Nanobody mutants against an acyl carrier protein

The target is an acyl carrier protein from Nocardiopsaceae: MAEPLKMEEMVEIISTCAGVDTDPVTAATHTFEELGVDSLAVMGMVTEIEHRTGRRLAEGADSSPGPTDLLDLVNGTITKEA

The starting nanobody, numbered sequentially along the chain, is: QVQLQESGGGLVQAGGSLRLSCAAAGRTSSLSQIGWFRQAPGKEREFVGTMLFSEDEAYYADSVKGRFIISRDNAKNTVYLQMNSLKPEDTAVYYCAAKLRYSLRGGEMDYWGQGTQVTVSS

Modelled complex:
Amino acid sequence: MAEPLKMEEMVEIISTCAGVDTDPVTAATHTFEELGVDSLAVMGMVTEIEHRTGRRLAEGADSSPGPTDLLDLVNGTITKEA
Amino acid sequence: QVQLQESGGGLVQAGGSLRLSCAAAGRTSSLSQIGWFRQAPGKEREFVGTMLFSEDEAYYADSVKGRFIISRDNAKNTVYLQMNSLKPEDTAVYYCAAKLRYSLRGGEMDYWGQGTQVTVSS
Repeated sequence: MAEPLKMEEMVEIISTCAGVDTDPVTAATHTFEELGVDSLAVMGMVTEIEHRTGRRLAEGADSSPGPTDLLDLVNGTITKEA
Repeated sequence: QVQLQESGGGLVQAGGSLRLSCAAAGRTSSLSQIGWFRQAPGKEREFVGTMLFSEDEAYYADSVKGRFIISRDNAKNTVYLQMNSLKPEDTAVYYCAAKLRYSLRGGEMDYWGQGTQVTVSS
């Protein structure tokens, strides 16, 4: 049973993995670049999400432009597991 | 290609309510969110709130929290903005905007509606 990852949890992951404090509204309307989250930090976030969910994210997850794009990929790929 | 059309704007007394609609047409299954923005005369466009489709949750700017409610219909082709306890400061042109899943444009919205005028008289 997979529950969707919420933006509140995404913001927590950003804080933990990238050291950037933000809020769900800001994260929903900005890119990782605008938030000051570099590509290496996004790669670490993908790893953390895979660990928390027990699943593998699709190719290109670490290239997501922003938190909403990553969130959509996380919640969308959960439904496509074989 | 997605087309957005706002409707429901008008003149309303302070303290009143108004519901805006954003009808989406075209390849709407490719969207990750539909949100609302507003622009008052002489001011920059400001974020009002957005509906994130992956979690089916809405998020709001502080200035409208508790007064505005975003919802989505069962067909998921229309997003609504219920505006309650309206103030003269809410007077603006309201735009809906949509973002594609996996957009390479970053945090910018990919599609914009034409806007609908909301005027709140005191």

All structures and outcomes here are model predictions, and none has been checked by experiment.

1. What happens on changing the nanobody's tyrosine 59 to phenylalanine and tyrosine 102 to lysine? Tyr59, in CDR2, rests on the target's Met7, Glu8 and Pro24, while Tyr102, in CDR3, touches Leu73 and hydrogen-bonds through its backbone to Asp69. The mutant is predicted to bind worse, so the starting design remains the current lead. No reliable bound structure emerges, and the cost could lie in either the lost hydroxyl or the lost ring.

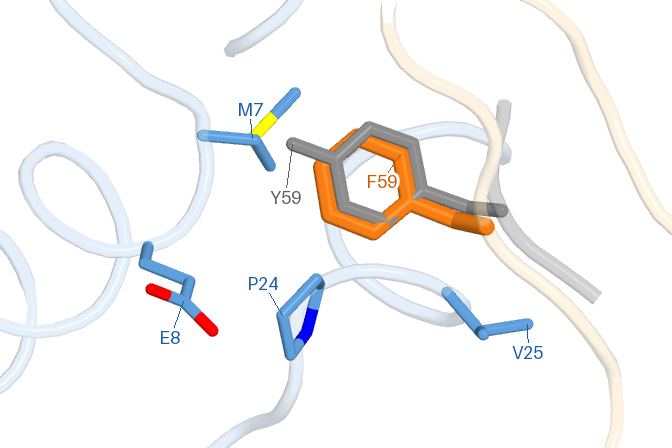
Tyrosine 59 to phenylalanine beside the target's Met7, Glu8 and Pro24, with the old side chain gray, the new one orange and target residues blue. Only one of the repeated predictions is pictured each time, with dashes for its possible hydrogen bonds; the text counts only contacts that most of the models share.

2. How does the nanobody take serine 32 to phenylalanine with leucine 104 to alanine? Ser32 in CDR1 only grazes the target's Asp72, as Leu104 in CDR3 does Pro65. These swaps are expected to hurt. The mutant cannot be placed with confidence, and such faint contacts do not explain why.

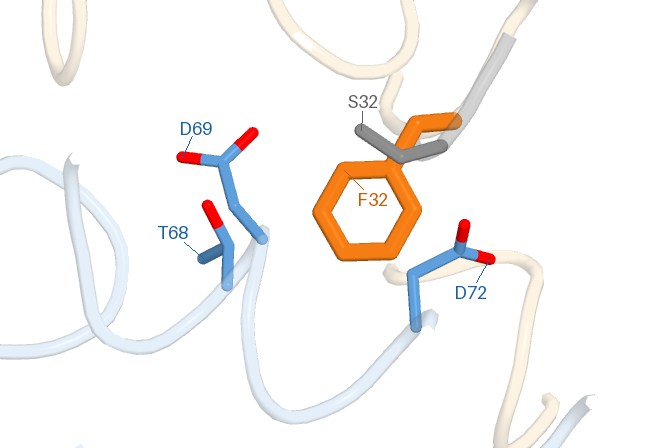
Serine 32 to phenylalanine near the target's Thr68, Asp69 and Asp72.

3. What comes of leucine 52 to histidine, tyrosine 59 to phenylalanine and glycine 107 to proline? In CDR2, Leu52 meets the target's Met7 and Ala28, and Tyr59 covers Met7, Glu8 and Pro24. Gly107 in CDR3 skims the target's Thr29, His30, Thr31 and Glu34. The combination is computed to be unfavorable, with no dependable binding mode. Polar histidine may suit the greasy patch poorly, and proline may restrict the loop.

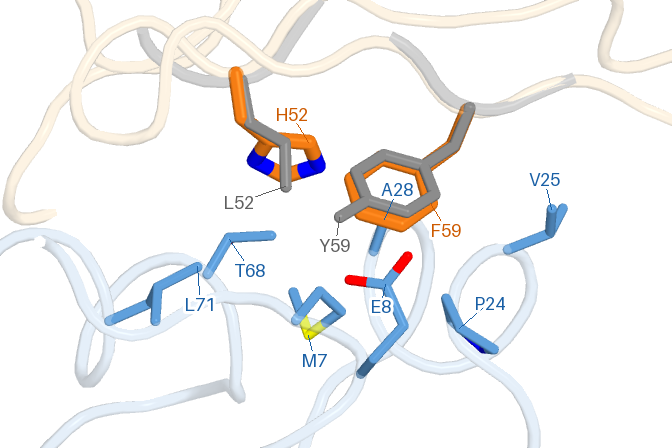
Tyrosine 59 to phenylalanine and leucine 52 to histidine, overlaid on the lead's pose near the target's Met7, Pro24 and Ala28.

4. What about glutamate 57 to glutamine with tyrosine 59 to tryptophan? Glu57 in CDR2 forms a salt bridge with the target's Lys6, next to Tyr59's patch of Met7, Glu8 and Pro24. This pair is predicted to be deleterious, and its placement is uncertain. Glutamine gives up the charge that complements Lys6, while tryptophan may be too bulky.

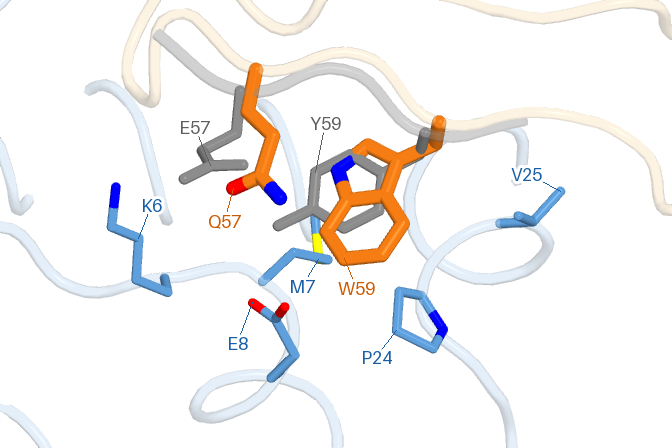
Tyrosine 59 to tryptophan and glutamate 57 to glutamine near the target's Lys6, Met7 and Pro24.

5. How do serine 32 to threonine, serine 54 to threonine and arginine 101 to asparagine fare together? Ser32 brushes the target's Asp72, Ser54 in CDR2 hydrogen-bonds to its Asn75, and Arg101 in CDR3 makes a salt bridge with Asp72. Binding is predicted to be worse. There is no trustworthy complex to inspect, but short, neutral asparagine could not keep that salt bridge.

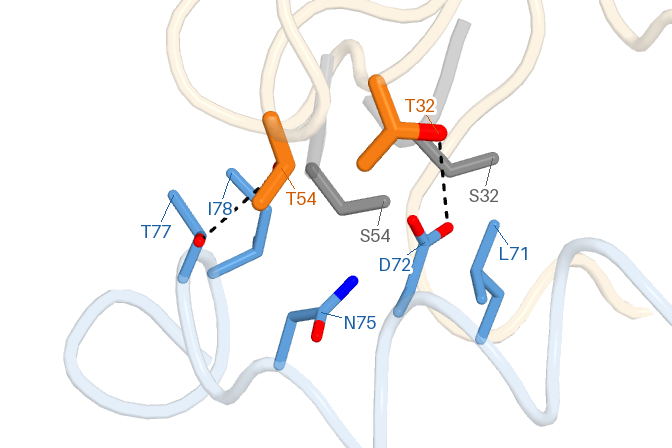
Serines 54 and 32 to threonine near the target's Leu71, Asp72 and Asn75.

6. What follows from lysine 99 to aspartate and leucine 100 to serine, both in CDR3? Lys99 pairs with the target's Asp69, which Leu100 touches only lightly. The swaps are computed to be unfavorable, and the mutant finds no convincing position. Reversing the charge at 99 plausibly turns attraction to this acidic surface into repulsion.

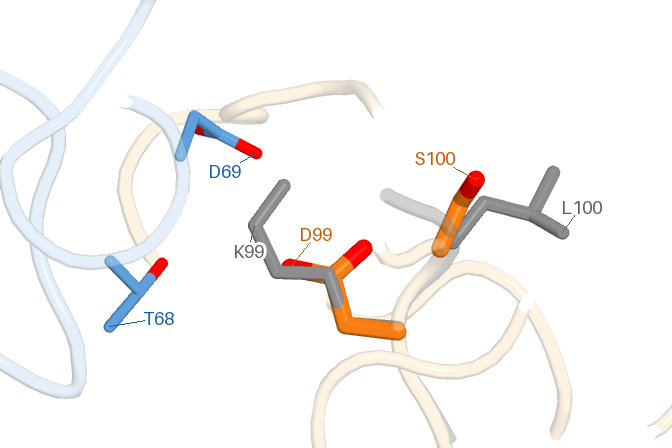
Lysine 99 to aspartate and leucine 100 to serine, overlaid on the lead's pose near the target's Thr68 and Asp69.

7. What is the effect of tyrosine 59 to arginine plus leucine 100 to lysine? Tyr59 lies against the target's Met7, Glu8 and Pro24, and Leu100 is at the edge of its Asp69. The mutant is predicted to bind worse and has no well-defined placement. Although both new charges are near acids, arginine may be a poor substitute for a ring against methionine and proline.

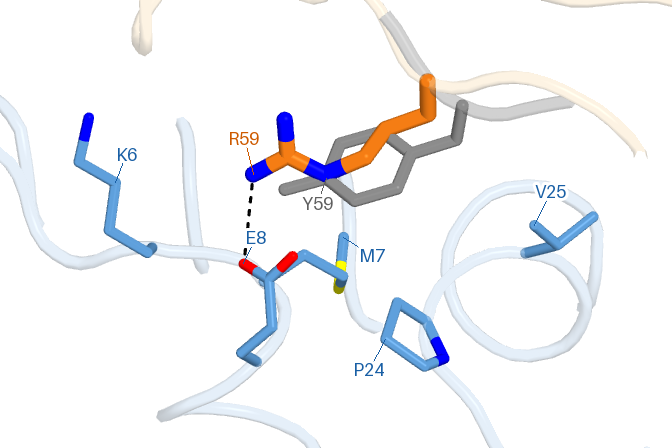
Tyrosine 59 to arginine beside the target's Met7, Glu8 and Pro24.

8. And if tyrosine 59 to arginine comes with glycine 106 to asparagine? Tyr59 has the same partners, while Gly106 in CDR3 grazes the target's Thr31 and Pro65. This pairing is expected to hurt, and the complex is again unresolved. Suspicion falls on the shared arginine, though it is not tested alone.

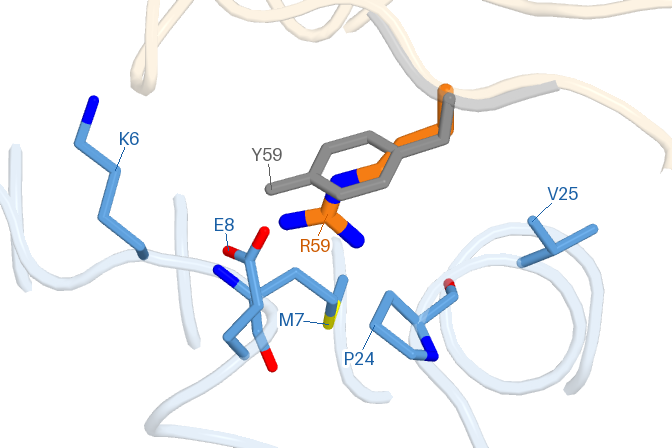
Tyrosine 59 to arginine, overlaid on the lead's pose by the target's Met7, Glu8 and Pro24.

9. Where do leucine 52 to aspartate and tyrosine 102 to arginine take the design? Leu52 sits on the target's Met7 and Ala28, and Tyr102 contacts its Asp69 and Leu73. The prediction is for worse binding, without a credible docked structure. Both swaps put a charge where there was nonpolar contact, which is probably costly.

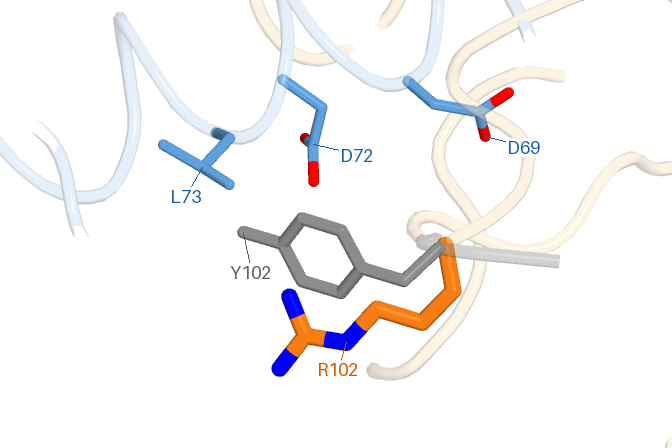
Tyrosine 102 to arginine, overlaid on the lead's pose near the target's Asp69, Asp72 and Leu73.

10. What do threonine 50 to serine, arginine 101 to lysine and tyrosine 102 to tryptophan do? Thr50 in CDR2 just reaches the target's Ala28, Arg101 pairs with Asp72, and Tyr102 meets Asp69 and Leu73. Though conservative, the set is predicted to be deleterious, and the pose is unreliable. Lysine may not reproduce arginine's reach and hydrogen bonding, or tryptophan may crowd the site.

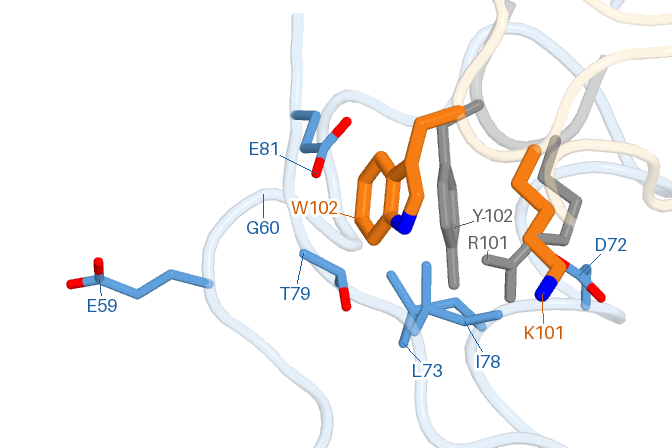
Tyrosine 102 to tryptophan and arginine 101 to lysine near the target's Asp72, Leu73 and Ile78.

11. What happens with glutamate 55 to aspartate and tyrosine 102 to methionine? Glu55 in CDR2 touches the target's Pro4 and Lys6 and hydrogen-bonds to the Met7 backbone, while Tyr102 contacts Asp69 and Leu73. This mutant is predicted to bind far better and becomes the current lead. Asp55 keeps the Met7 bond and lies against the target's Lys6 and Leu71. Met102 keeps the backbone bond to the target's Asp69 and now rests on that residue and Pro65. The nanobody's Ser54 settles against the target's Leu71 and Asp72, although its Phe47 leaves the target's Thr29. A shorter acid and a flexible nonpolar chain may allow a closer fit, but their shares cannot be separated.

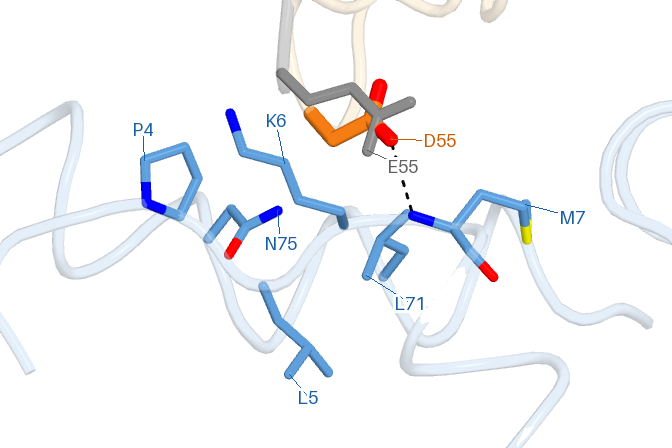
Glutamate 55 to aspartate among the target's Lys6, Met7 and Leu71.

12. How does this lead respond to serine 54 to alanine and lysine 99 to arginine? Ser54 touches the target's Leu71 and Asp72 and bonds through its backbone to Asn75, while Lys99 now lies against the target's Thr29. The swaps are predicted to be beneficial and are carried forward. Ala54 retains the same contacts, suggesting the hydroxyl is dispensable. Arg99 adds a hydrogen bond to the target's Thr29 backbone, which may account for the gain.

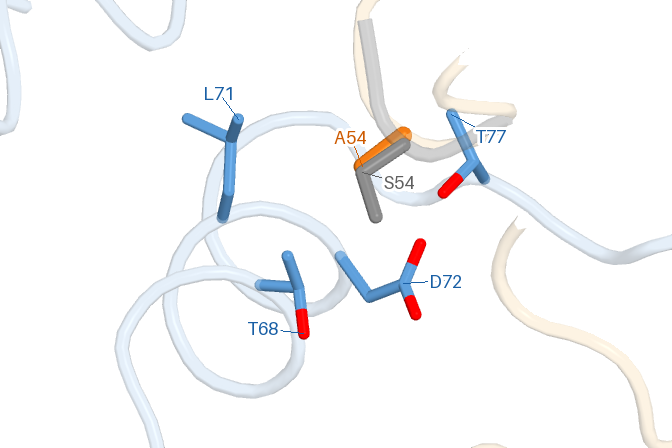
Serine 54 to alanine beside the target's Thr68, Leu71 and Asp72.

13. What results from glutamine 33 to asparagine, serine 103 to lysine and glycine 106 to glutamate? Gln33 in CDR1 hydrogen-bonds to the target's Ala28 backbone. In CDR3, Ser103 skims the target's Thr31, and Gly106 bonds through its backbone to Glu34. The trio is computed to be favorable and gives the new lead. Asn33 keeps its bond, Lys103 makes only glancing contacts, and Glu106 sits against the target's like-charged Glu34. The benefit may instead come from the loop resettling: Arg99 gains the target's His30, Glu108 gains Thr29, and Gly107 trades a backbone bond with Thr29 for one with Glu34.

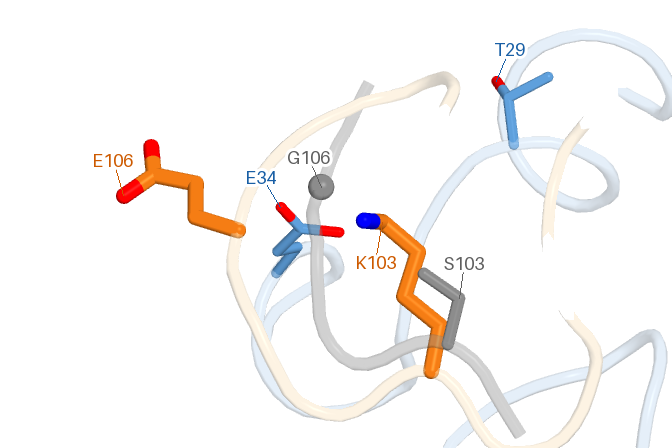
Glycine 106 to glutamate and serine 103 to lysine near the target's Thr29 and Glu34.

14. What about tyrosine 59 to arginine with arginine 101 to lysine? In the current lead, Tyr59 rests on the target's Met7 and Pro24 and hydrogen-bonds to the Met7 backbone. Arg101 engages the target's Asp72 and the backbone of Thr77. The mutant is predicted to bind far worse and is set aside. No stable placement is found, perhaps because both residues combine contacts that their replacements cannot match.

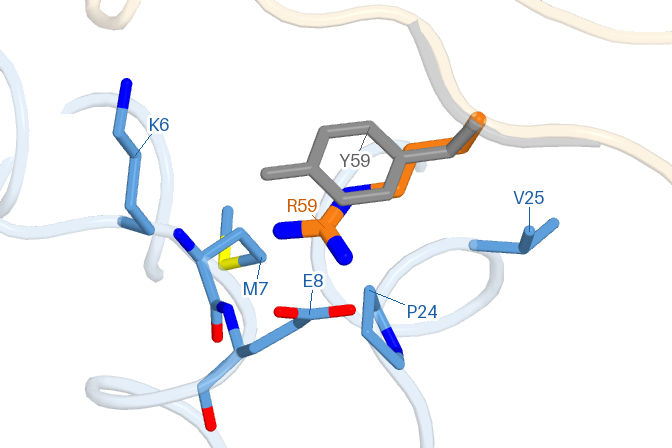
Tyrosine 59 to arginine, overlaid on the lead's pose near the target's Met7, Glu8 and Pro24.

15. How do leucine 52 to valine and arginine 105 to glycine work out? Leu52 contacts the target's Met7, Ala28 and Thr68, whereas Arg105 in CDR3 has no lasting partner. These swaps are expected to help, and the mutant takes over as the current lead. Val52 only brushes the target's Ala28 and Thr68, and Gly105 its Thr31 and Glu34. The nanobody's Glu106 no longer crowds the target's Glu34, though Gly107 loses its bond there. Relief of that repulsion is one possible explanation.

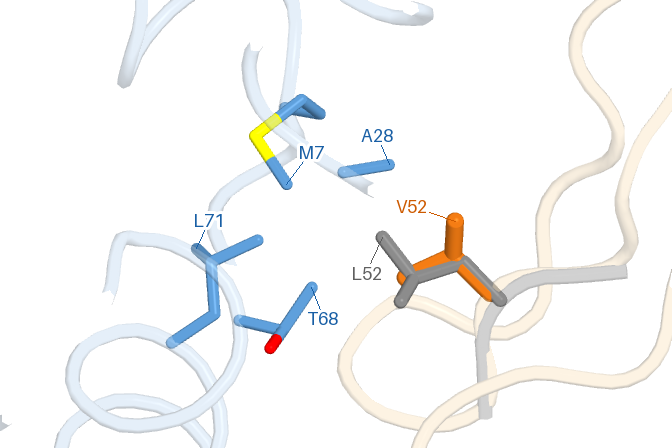
Leucine 52 to valine near the target's Met7, Ala28 and Thr68.

16. What is the outcome of asparagine 33 to valine with tyrosine 59 to glutamate? Asn33 bonds to the target's Ala28 backbone, and Tyr59 covers its Met7, Glu8 and Pro24, hydrogen-bonding to Glu8 and the Met7 backbone. The pair is predicted to be strongly deleterious, leaving the lead unchanged. The binding mode is uncertain, but valine's side chain cannot hydrogen-bond, and glutamate would face the target's negative Glu8.

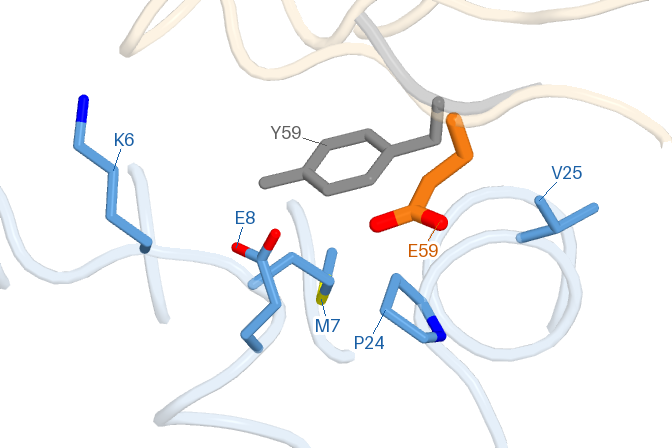
Tyrosine 59 to glutamate, overlaid on the lead's pose beside the target's Met7, Glu8 and Pro24.

17. What happens on changing aspartate 55 to serine and tyrosine 59 to phenylalanine? Asp55 hydrogen-bonds with the target's Lys6 and Met7 and touches Leu71, though it lies near the like-charged Glu8. Tyr59 bonds to the target's Met7 and Glu8 and rests on Pro24. Far worse binding is predicted, so the lead stands. Ser55 makes only fleeting contacts, and Phe59 stays on the target's Met7 and Pro24 without the hydrogen bonds. The nanobody's Glu57 picks up the Met7 backbone but loses its salt bridge to Lys6, and Glu108 leaves the target's His30. Ring contact alone seems unable to replace this polar network.

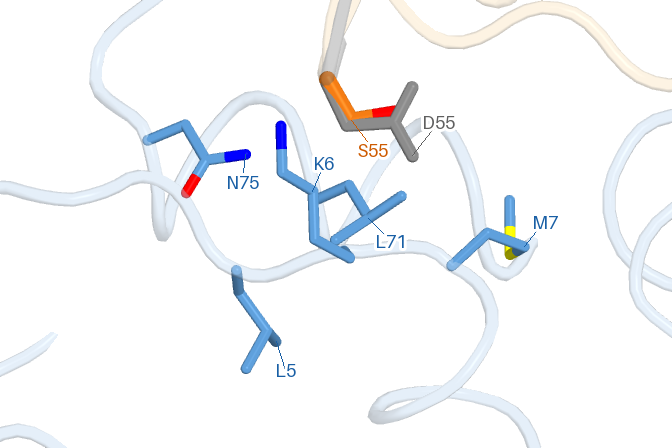
Aspartate 55 to serine near the target's Lys6, Met7 and Leu71.

18. How do arginine 101 to histidine and methionine 109 to glutamine fare? Arg101 forms its salt bridge with the target's Asp72 and leans on Ile78, while Met109 in CDR3 grazes the target's Thr29. The swaps are computed to be highly unfavorable and are not kept. The mutant has no dependable pose, possibly because shorter, mostly neutral histidine cannot hold Asp72.

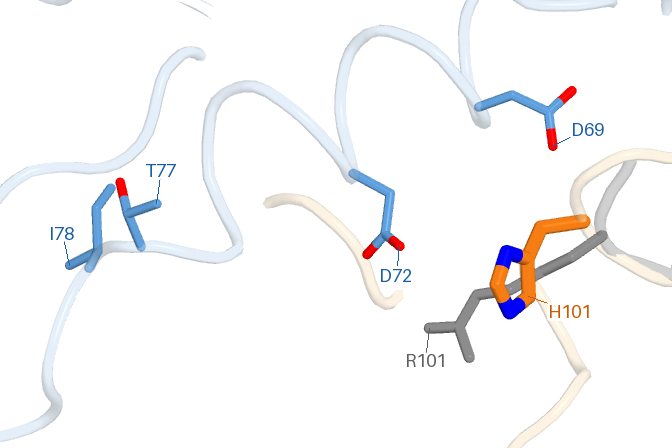
Arginine 101 to histidine near the target's Asp72, Thr77 and Ile78.

The best design is mutant 15, which accumulates the swaps of mutants 11, 12, 13 and 15. It has a confidently modelled interface and is predicted to bind far better than the start: QVQLQESGGGLVQAGGSLRLSCAAAGRTSSLSNIGWFRQAPGKEREFVGTMVFADDEAYYADSVKGRFIISRDNAKNTVYLQMNSLKPEDTAVYYCAARLRMKLGEGEMDYWGQGTQVTVSS

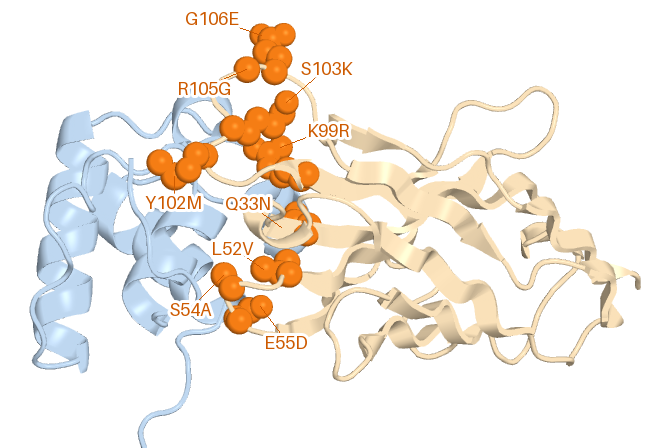
The final complex, with the target pale blue, the nanobody pale orange and the side chains that differ from the start as orange spheres.

What does this target want from a binder? Around its Lys6, Met7, Glu8 and Pro24, the predictions favor a CDR2 with aspartate at 55, glutamate at 57 and tyrosine at 59, whose ring and hydroxyl both find partners. On its acidic Asp69 and Asp72, they favor arginine at 101 for the salt bridge and methionine at 102 to reach Pro65. The target's backbone at Ala28 and Thr29 suits hydrogen-bond donors, here Asn33 and Arg99. Compact nonpolar residues fit at nanobody positions 52 and 54, and the framework's Phe47 covers the target's Val25.

The predictions disfavor every mutant that replaces the nanobody's Tyr59 or Arg101, even conservatively. They also argue against an acid at 99, polar residues at 52, a positive charge or tryptophan at 102, and giving up side-chain hydrogen bonds at 33 or 55. Because swaps always come in combination, each single-position preference remains an inference.